# Reshaping a nanobody against a Xanthomonas barstar-domain protein

The surface this nanobody covers runs from a largely hydrophobic helical patch, across several strands, to loops bearing charged and aromatic side chains. It belongs to a barstar (barnase inhibitor) domain-containing protein from Xanthomonas. All structures and binding effects described here are computed predictions, not measurements.

Target: MKNLNVIRKLDGMKKYQKWKESWGNSDLDIFSFLSNEGSPEEALVFCKILFPDFVIFNDLIFLDFRFDEKQVSAWATELGNDMENLQIFVNSVHLYDVFGGYQEDVDDAVFEALAEAVEISWGMILRNKFPSQNFVVNRSSGEHGYGPVVNFYQVFYFD

Starting nanobody: DVQLVESGGGLVQPGGSLRLSCAASGRTFSIDMMGWFRQAPGKEREFIGAINLIVDSTYYALSEKGRFTISRDNSKNTLYLQMNSLRPEDTAVYYCAALRLSSTTKEYLTYWGQGTLVTVSS

Predicted structure:
Amino acid sequence: MKNLNVIRKLDGMKKYQKWKESWGNSDLDIFSFLSNEGSPEEALVFCKILFPDFVIFNDLIFLDFRFDEKQVSAWATELGNDMENLQIFVNSVHLYDVFGGYQEDVDDAVFEALAEAVEISWGMILRNKFPSQNFVVNRSSGEHGYGPVVNFYQVFYFD
Amino acid sequence: DVQLVESGGGLVQPGGSLRLSCAASGRTFSIDMMGWFRQAPGKEREFIGAINLIVDSTYYALSEKGRFTISRDNSKNTLYLQMNSLRPEDTAVYYCAALRLSSTTKEYLTYWGQGTLVTVSS
């Protein structure tokens, strides 16, 4: 038997482990947890990060939920019209910020797995929606332990 | 909730060198980009260059010809600007800036230092 994991093993699932132990049933799994404790609306909201909408501006692709034309245009002017560097900045998501209002402690392993899922999803979606374009999708830890960041930008080849 | 303090400005002769520092404090863990600007008397603020902290890359204004180098000390939240072969037209107040895109809005948050004066004069 060969197991193929699309995202990393789910480590640090402290809330899940506590829930499983409280029921005293060793046959419970993560899908039992989802069925009993999950929120369909919250799951659907996170899908808007996994499968985001896009804006095309000046031949560059931006995340719709991060893009503001006035601010992008003002900063492009200030930065000598470096739209590619602005693309990198705008097309980023800090996983701690996504859940910044959540009151319970969450193991960093959970945020790293979420970031990996976002990275994979964006890679697939961008290739599907913009097959003639080349993208880099990066996942990295934030500065000073501020959790992982996922970003993307376009690459333009020159011969 | 981010504060930037520039230092290292002063009087220097033409052809000389100077290194500016920008110390960041507060909620610095959330900064996505840091950069250097300058403003000469009576002129518009001019972009010099920046470090994009998301991809850890440095870029410079097209007008810069390699006399200036931007670097960072990751362990101390300090941004540097090394300026070489200084000329009288480099006389300006030099500003450090930090940028973060707020995840809860489409708001681009900008933080500025108070500036440090560089005077290039014989």
């Amino acid at each position: 038997m060969k197991n193929l994991n699309v995202i990393r093993k789910l480590d640090g699932m402290k809330k899940y482990q506590k829930w499983k132990e409280s029921w005293g049933n060793s046959d419970l799994d993560i899908f039992s947890f989802l069925s009993n404790e999950g929120s369909p609306e919250e799951a659907l909201v996170f899908c808007k990060i996994l499968f985001p909408d896009f804006v095309i501006f000046n031949d560059l692709i931006f995340l719709d939920f991060r893009f503001d034309e006035k601010q992008v245009s003002a900063w492009a002017t200030e930065l000598g019209n470096d739209m590619e560097n602005l693309q990198i900045f705008v097309n980023s998501v800090h996983l701690y910020d996504v859940f910044g209002g959540y009151q319970e402690d969450v193991d960093d392993a959970v945020f790293e797995a979420l970031a990996e899922a976002v990275e994979i999803s964006w890679g697939m979606i961008l290739r599907n929606k913009f097959p003639s374009q080349n993208f880099v999708v990066n996942r990295s830890s934030g500065e000073h332990g501020y959790g992982p960041v996922v970003n993307f930008y376009q690459v333009f080849y020159f011969d | 909730d981010v504060q930037l303090v520039e230092s290292g400005g002063g009087l220097v002769q033409p052809g000389g060198s100077l290194r500016l520092s920008c110390a960041a404090s507060g909620r610095t863990f959330s900064i996505d980009m840091m950069g250097w600007f300058r403003q000469a008397p009576g002129k518009e603020r001019e972009f010099i260059g920046a470090i994009n902290l998301i991809v850890d890359s440095t870029y410079y204004a097209l007008s810069e010809k390699g006399r200036f180098t931007i670097s960072r000390d990751n362990s101390k939240n300090t941004l540097y600007l090394q300026m070489n072969s200084l000329r009288p037209e480099d006389t300006a107040v030099y500003y450090c800036a930090a940028l973060r895109l707020s995840s809860t809005t489409k708001e681009y948050l900008t933080y500025w230092g108070q500036g440090t004066l560089v005077t290039v004069s014989s």

Numbering is sequential along each chain and follows no antibody scheme. Each round makes replacements in the incumbent, the best nanobody so far.

## Round 1

Would S30->M, I54->Y and Y108->M together mature affinity?

No, they sharply erode predicted affinity. In the incumbent, S30 touches target Y146, I54 meets target I88, F89 and N151, and Y108 lies across the helical patch around target W75 and F89. The variant has no reliable bound pose, so the cause is unclear.

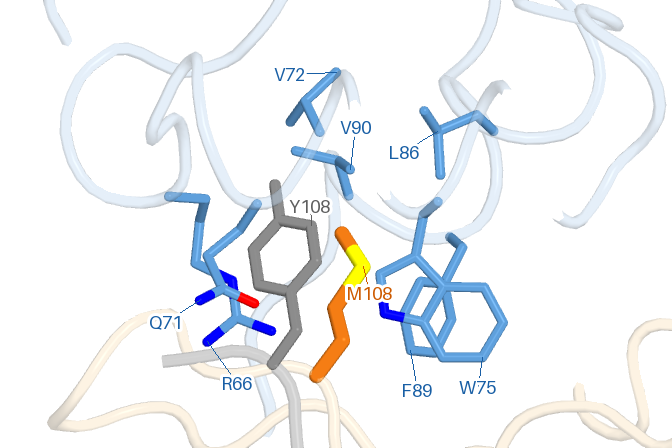
Y108->M near target Q71, W75 and F89, with the old side chain gray, the new one orange and target residues blue. These views use one predicted model apiece and draw its polar contacts as dashes; the description keeps to bonds found in a majority of the models.

## Round 2

Is binding better after F29->H and K106->A, or not?

It is predicted to be far worse. F29 rests against target Y146, while K106 lies along the target's loop and hydrogen-bonds to its backbone at D64 and F67. Alanine lacks both the reach and the amine for this, which may explain why the variant cannot be placed confidently.

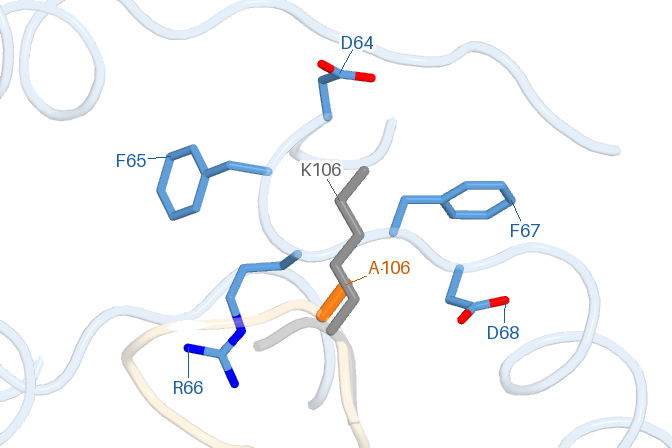
K106->A beside the target loop from D64 to D68.

## Round 3

True or false: the variant with K106->L and Y108->S binds less tightly than the incumbent?

True, it is predicted to bind much less tightly, with no dependable pose. Leucine cannot make lysine's side-chain hydrogen bonds, and serine offers little to cover target W75 and F89, so CDR3 plausibly loses two holds at once.

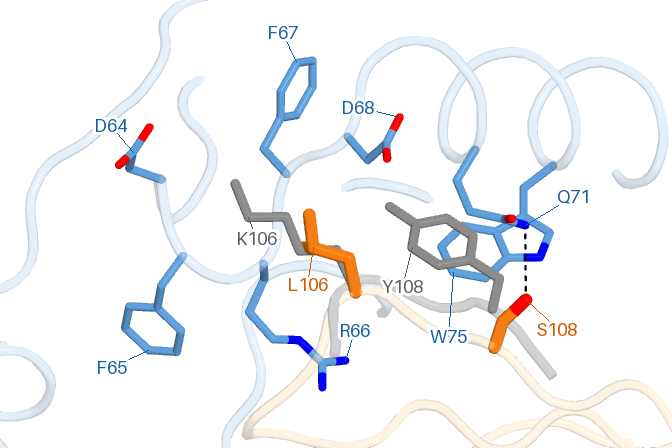
K106->L and Y108->S with target D64 to D68, Q71 and W75.

## Round 4

Does binding rise after R100->Y and Y108->L?

No, predicted binding falls. R100 forms a salt bridge with target D97 and a hydrogen bond with target Y146. Tyrosine removes that charge, while leucine at 108 offers the helical patch less surface. Either could matter, but the new pose is too uncertain to tell.

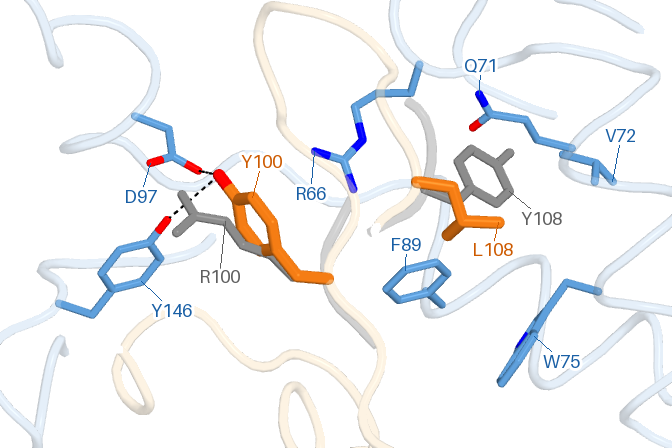
Y108->L and R100->Y with target W75, F89, D97 and Y146.

## Round 5

Does binding survive D32->H, N52->T and Y108->F intact?

No, it weakens greatly in the model, and no clear pose emerges. D32 and N52 hydrogen-bond to target H94 and N85 respectively, and their replacements may disturb those bonds. Phenylalanine removes only a hydroxyl at 108, with an effect that cannot be separated from the others.

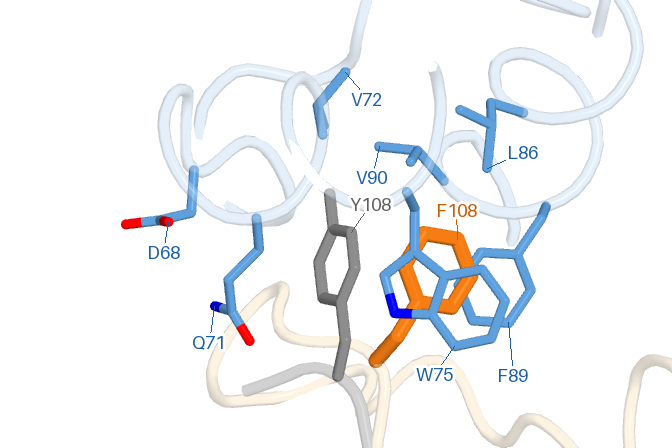
Y108->F, laid onto the earlier design's pose, near target Q71, W75 and F89.

## Round 6

How would S30->R and Y108->I change engagement with the target?

They strengthen predicted engagement, and this variant becomes the incumbent. Where serine only touches target Y146, R30 also hydrogen-bonds to target H94 and forms a salt bridge with target D97, though it approaches the like charge of target R66.

I108 gives up target V72 and V90 but stays against W75 and F89 and keeps the backbone hydrogen bond to target Q71. A compact hydrophobic side chain apparently suffices here, although the gain may come from arginine.

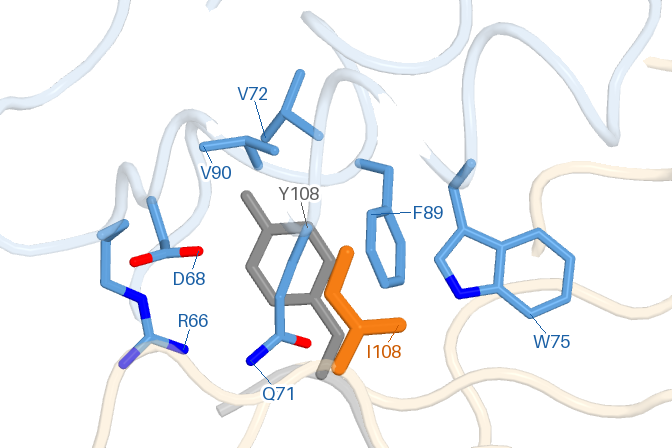
Y108->I among target Q71, V72, W75, F89 and V90.

## Round 7

Would D32->E, R100->Y and T110->V count as affinity-maturing?

Yes, predicted affinity improves, and all three join the incumbent. E32 keeps aspartate's contacts with target F89 and H94 and adds a salt bridge to target R66, probably through its extra methylene. Binder S103 gains a hydrogen bond to that arginine, while binder R30 no longer crowds it but loses its hydrogen bond to target H94.

R100 by now only grazes target F89, and tyrosine is similarly peripheral. V110 touches target W75 as threonine does. The new salt bridge is thus a likely contributor, though it is not tested alone.

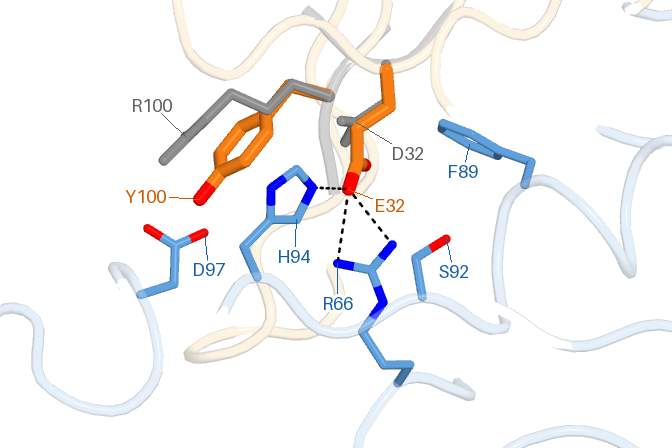
D32->E and R100->Y with target R66, F89, H94 and D97.

## Round 8

Is binding better after F29->L, L101->F and S103->E, or not?

No, modelled binding is worse. L29 nearly loses touch with target Y146. F101 still meets target R66 but lacks leucine's backbone hydrogen bond to it and its contacts with target F89 and V90, suggesting the ring fits poorly. E103 trades a hydrogen bond to target R66 for a salt bridge, but its closeness to the acidic target D97 may offset that.

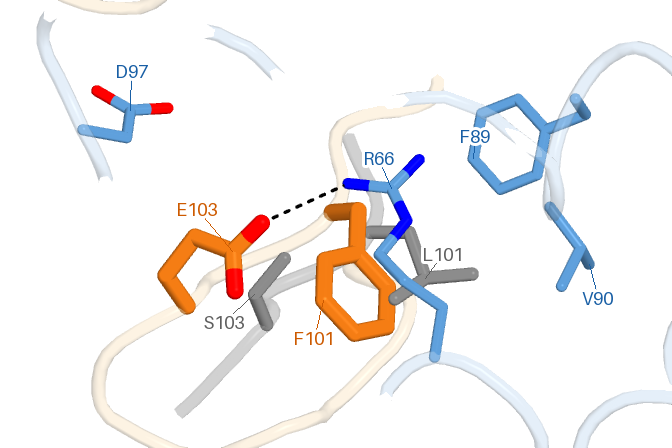
L101->F and S103->E with target R66, F89, V90 and D97.

## Round 9

True or false: E32->D with I108->L loosens binding relative to the incumbent?

True, the variant is expected to bind less tightly. The shorter D32 loses the salt bridge to target R66. L108 still meets target W75 and F89 but loses isoleucine's packing and backbone hydrogen bond with target Q71. Side-chain length and branching may both matter.

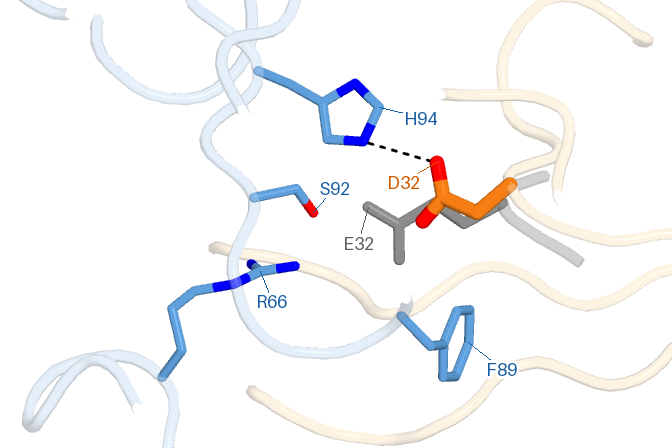
E32->D near target R66, F89 and H94.

## Round 10

Does binding rise with F29->Y and Y100->V?

No, predicted binding falls steeply. Y29 still rests on target Y146, and V100, like tyrosine, only brushes the target. Binder S103 loses its hydrogen bond to target R66, but the contacts do not explain so large a drop.

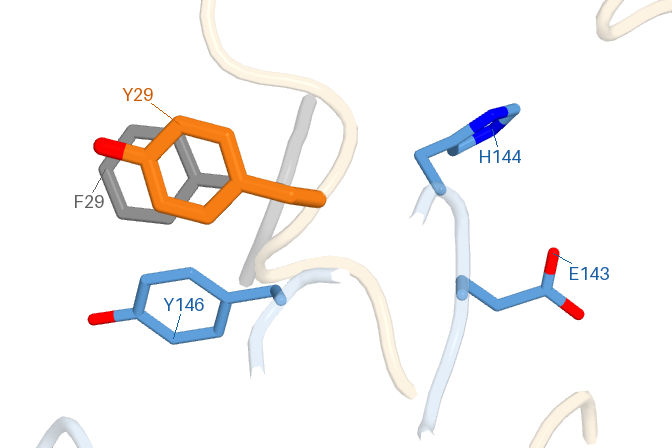
F29->Y beside target E143, H144 and Y146.

## Round 11

Does binding come through I54->N and I108->L intact?

No, it is predicted to weaken severely, leaving no trustworthy pose. I54 lies against target N151, and asparagine makes that CDR2 position polar. Leucine at 108 may again cost the hold on target Q71.

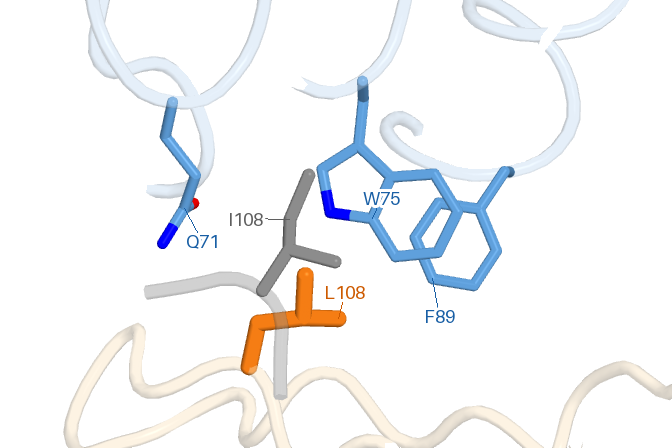
I108->L with target Q71, W75 and F89.

## Round 12

How would R30->K, K106->G and I108->L alter engagement?

They greatly weaken computed engagement, and the pose becomes uncertain. Lysine at 30 keeps the charge that pairs with target D97, but glycine removes the side chain that lies along target F65, R66 and D68 and bonds to the D64 backbone. That loss may compound any cost of L108 at target Q71.

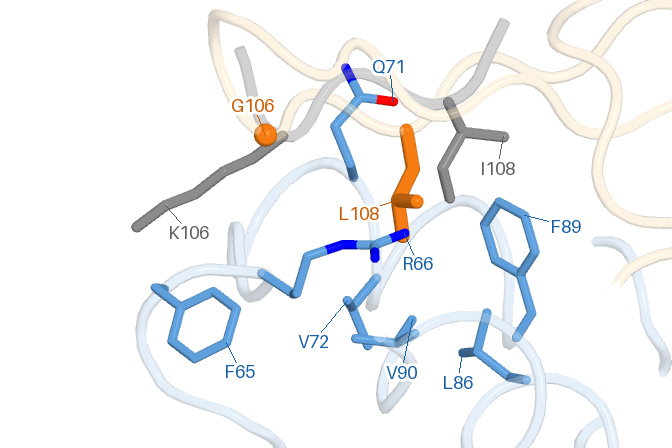
I108->L and K106->G near target F65, R66, Q71 and F89.

## Round 13

Would L101->I and V110->Y mature affinity?

No, predicted affinity erodes badly. I101 keeps leucine's contacts with target R66, F89 and V90, and Y110 still touches target W75. Binder L99, however, loses target F89, and binder S103 loses its bond to target R66. The new shapes may shift CDR3, though these losses only partly explain the result.

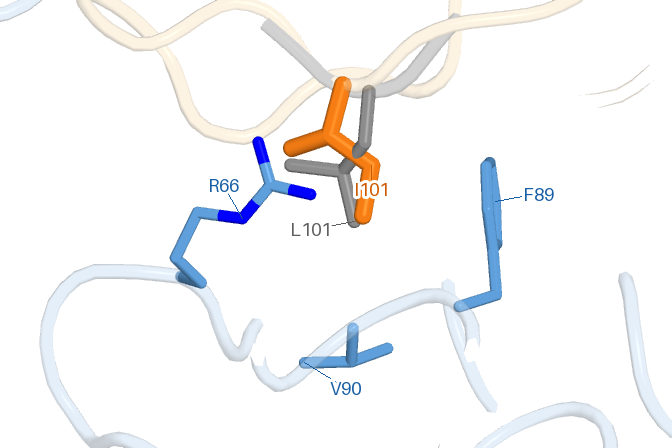
L101->I against target R66, F89 and V90.

## Round 14

Is binding better after F29->L, E32->D and I108->L, or not?

It is far worse in the prediction. As in round 9, the salt bridge to target R66 and the bond to target Q71 disappear. L29 also leaves target Y146 for H144. This is the only replacement distinguishing the two variants, so the deeper fall suggests that phenylalanine's ring against Y146 is valuable.

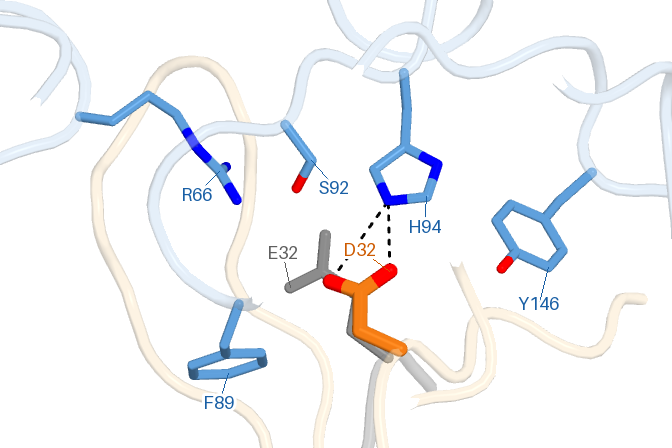
E32->D with target R66, F89, H94 and Y146.

## Round 15

True or false: the variant with T58->S and L109->I binds less tightly than the incumbent?

False; it is predicted to bind more tightly, and both replacements are kept. Neither position has a steady contact with the target before or after, so contacts do not explain the gain. An effect on loop shape is possible.

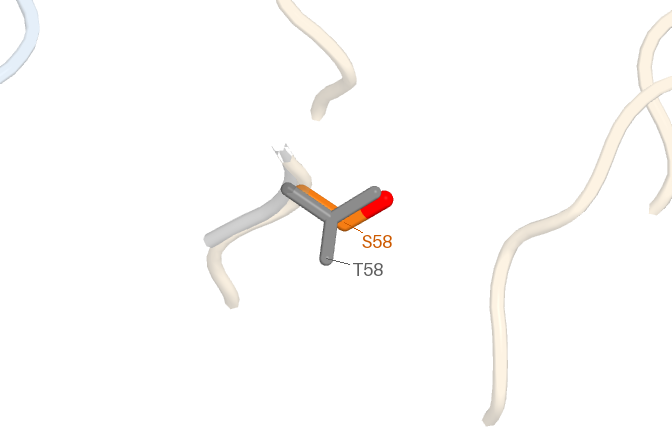
T58->S, with no target residue close enough to be drawn.

## What does this target want from a binder?

The best design comes from round 15 and is predicted to bind far better than the start, with a confidently modelled interface.

Final nanobody: DVQLVESGGGLVQPGGSLRLSCAASGRTFRIEMMGWFRQAPGKEREFIGAINLIVDSSYYALSEKGRFTISRDNSKNTLYLQMNSLRPEDTAVYYCAALYLSSTTKEIIVYWGQGTLVTVSS

It carries S30->R, D32->E, T58->S, R100->Y, Y108->I, L109->I and T110->V.

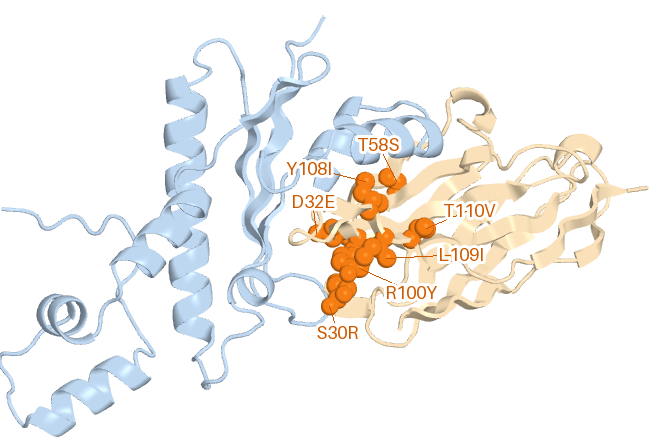
The final complex, with the target pale blue, the binder pale orange and side chains that differ from the start as orange spheres.

The predictions favor aliphatic side chains over the target's W75, F89 and V90, supplied by binder L99, L101, I108 and V110, with the backbone at 108 bonded to target Q71. Around target R66, they favor an acid with glutamate's reach at binder position 32, a small hydroxyl at 103, and lysine at 106 to bond the neighboring backbone. Phenylalanine at binder position 29 suits target Y146. Framework R45 and R72, never varied, pair with target E78 and E143, whereas binder R30 is retained without a steady contact in the final model.

The predictions disfavor variants that replace binder F29, I54, L101 or K106, shorten E32, or put leucine at 108. Because every round combines replacements, these preferences are firmer for the combinations than for any single residue.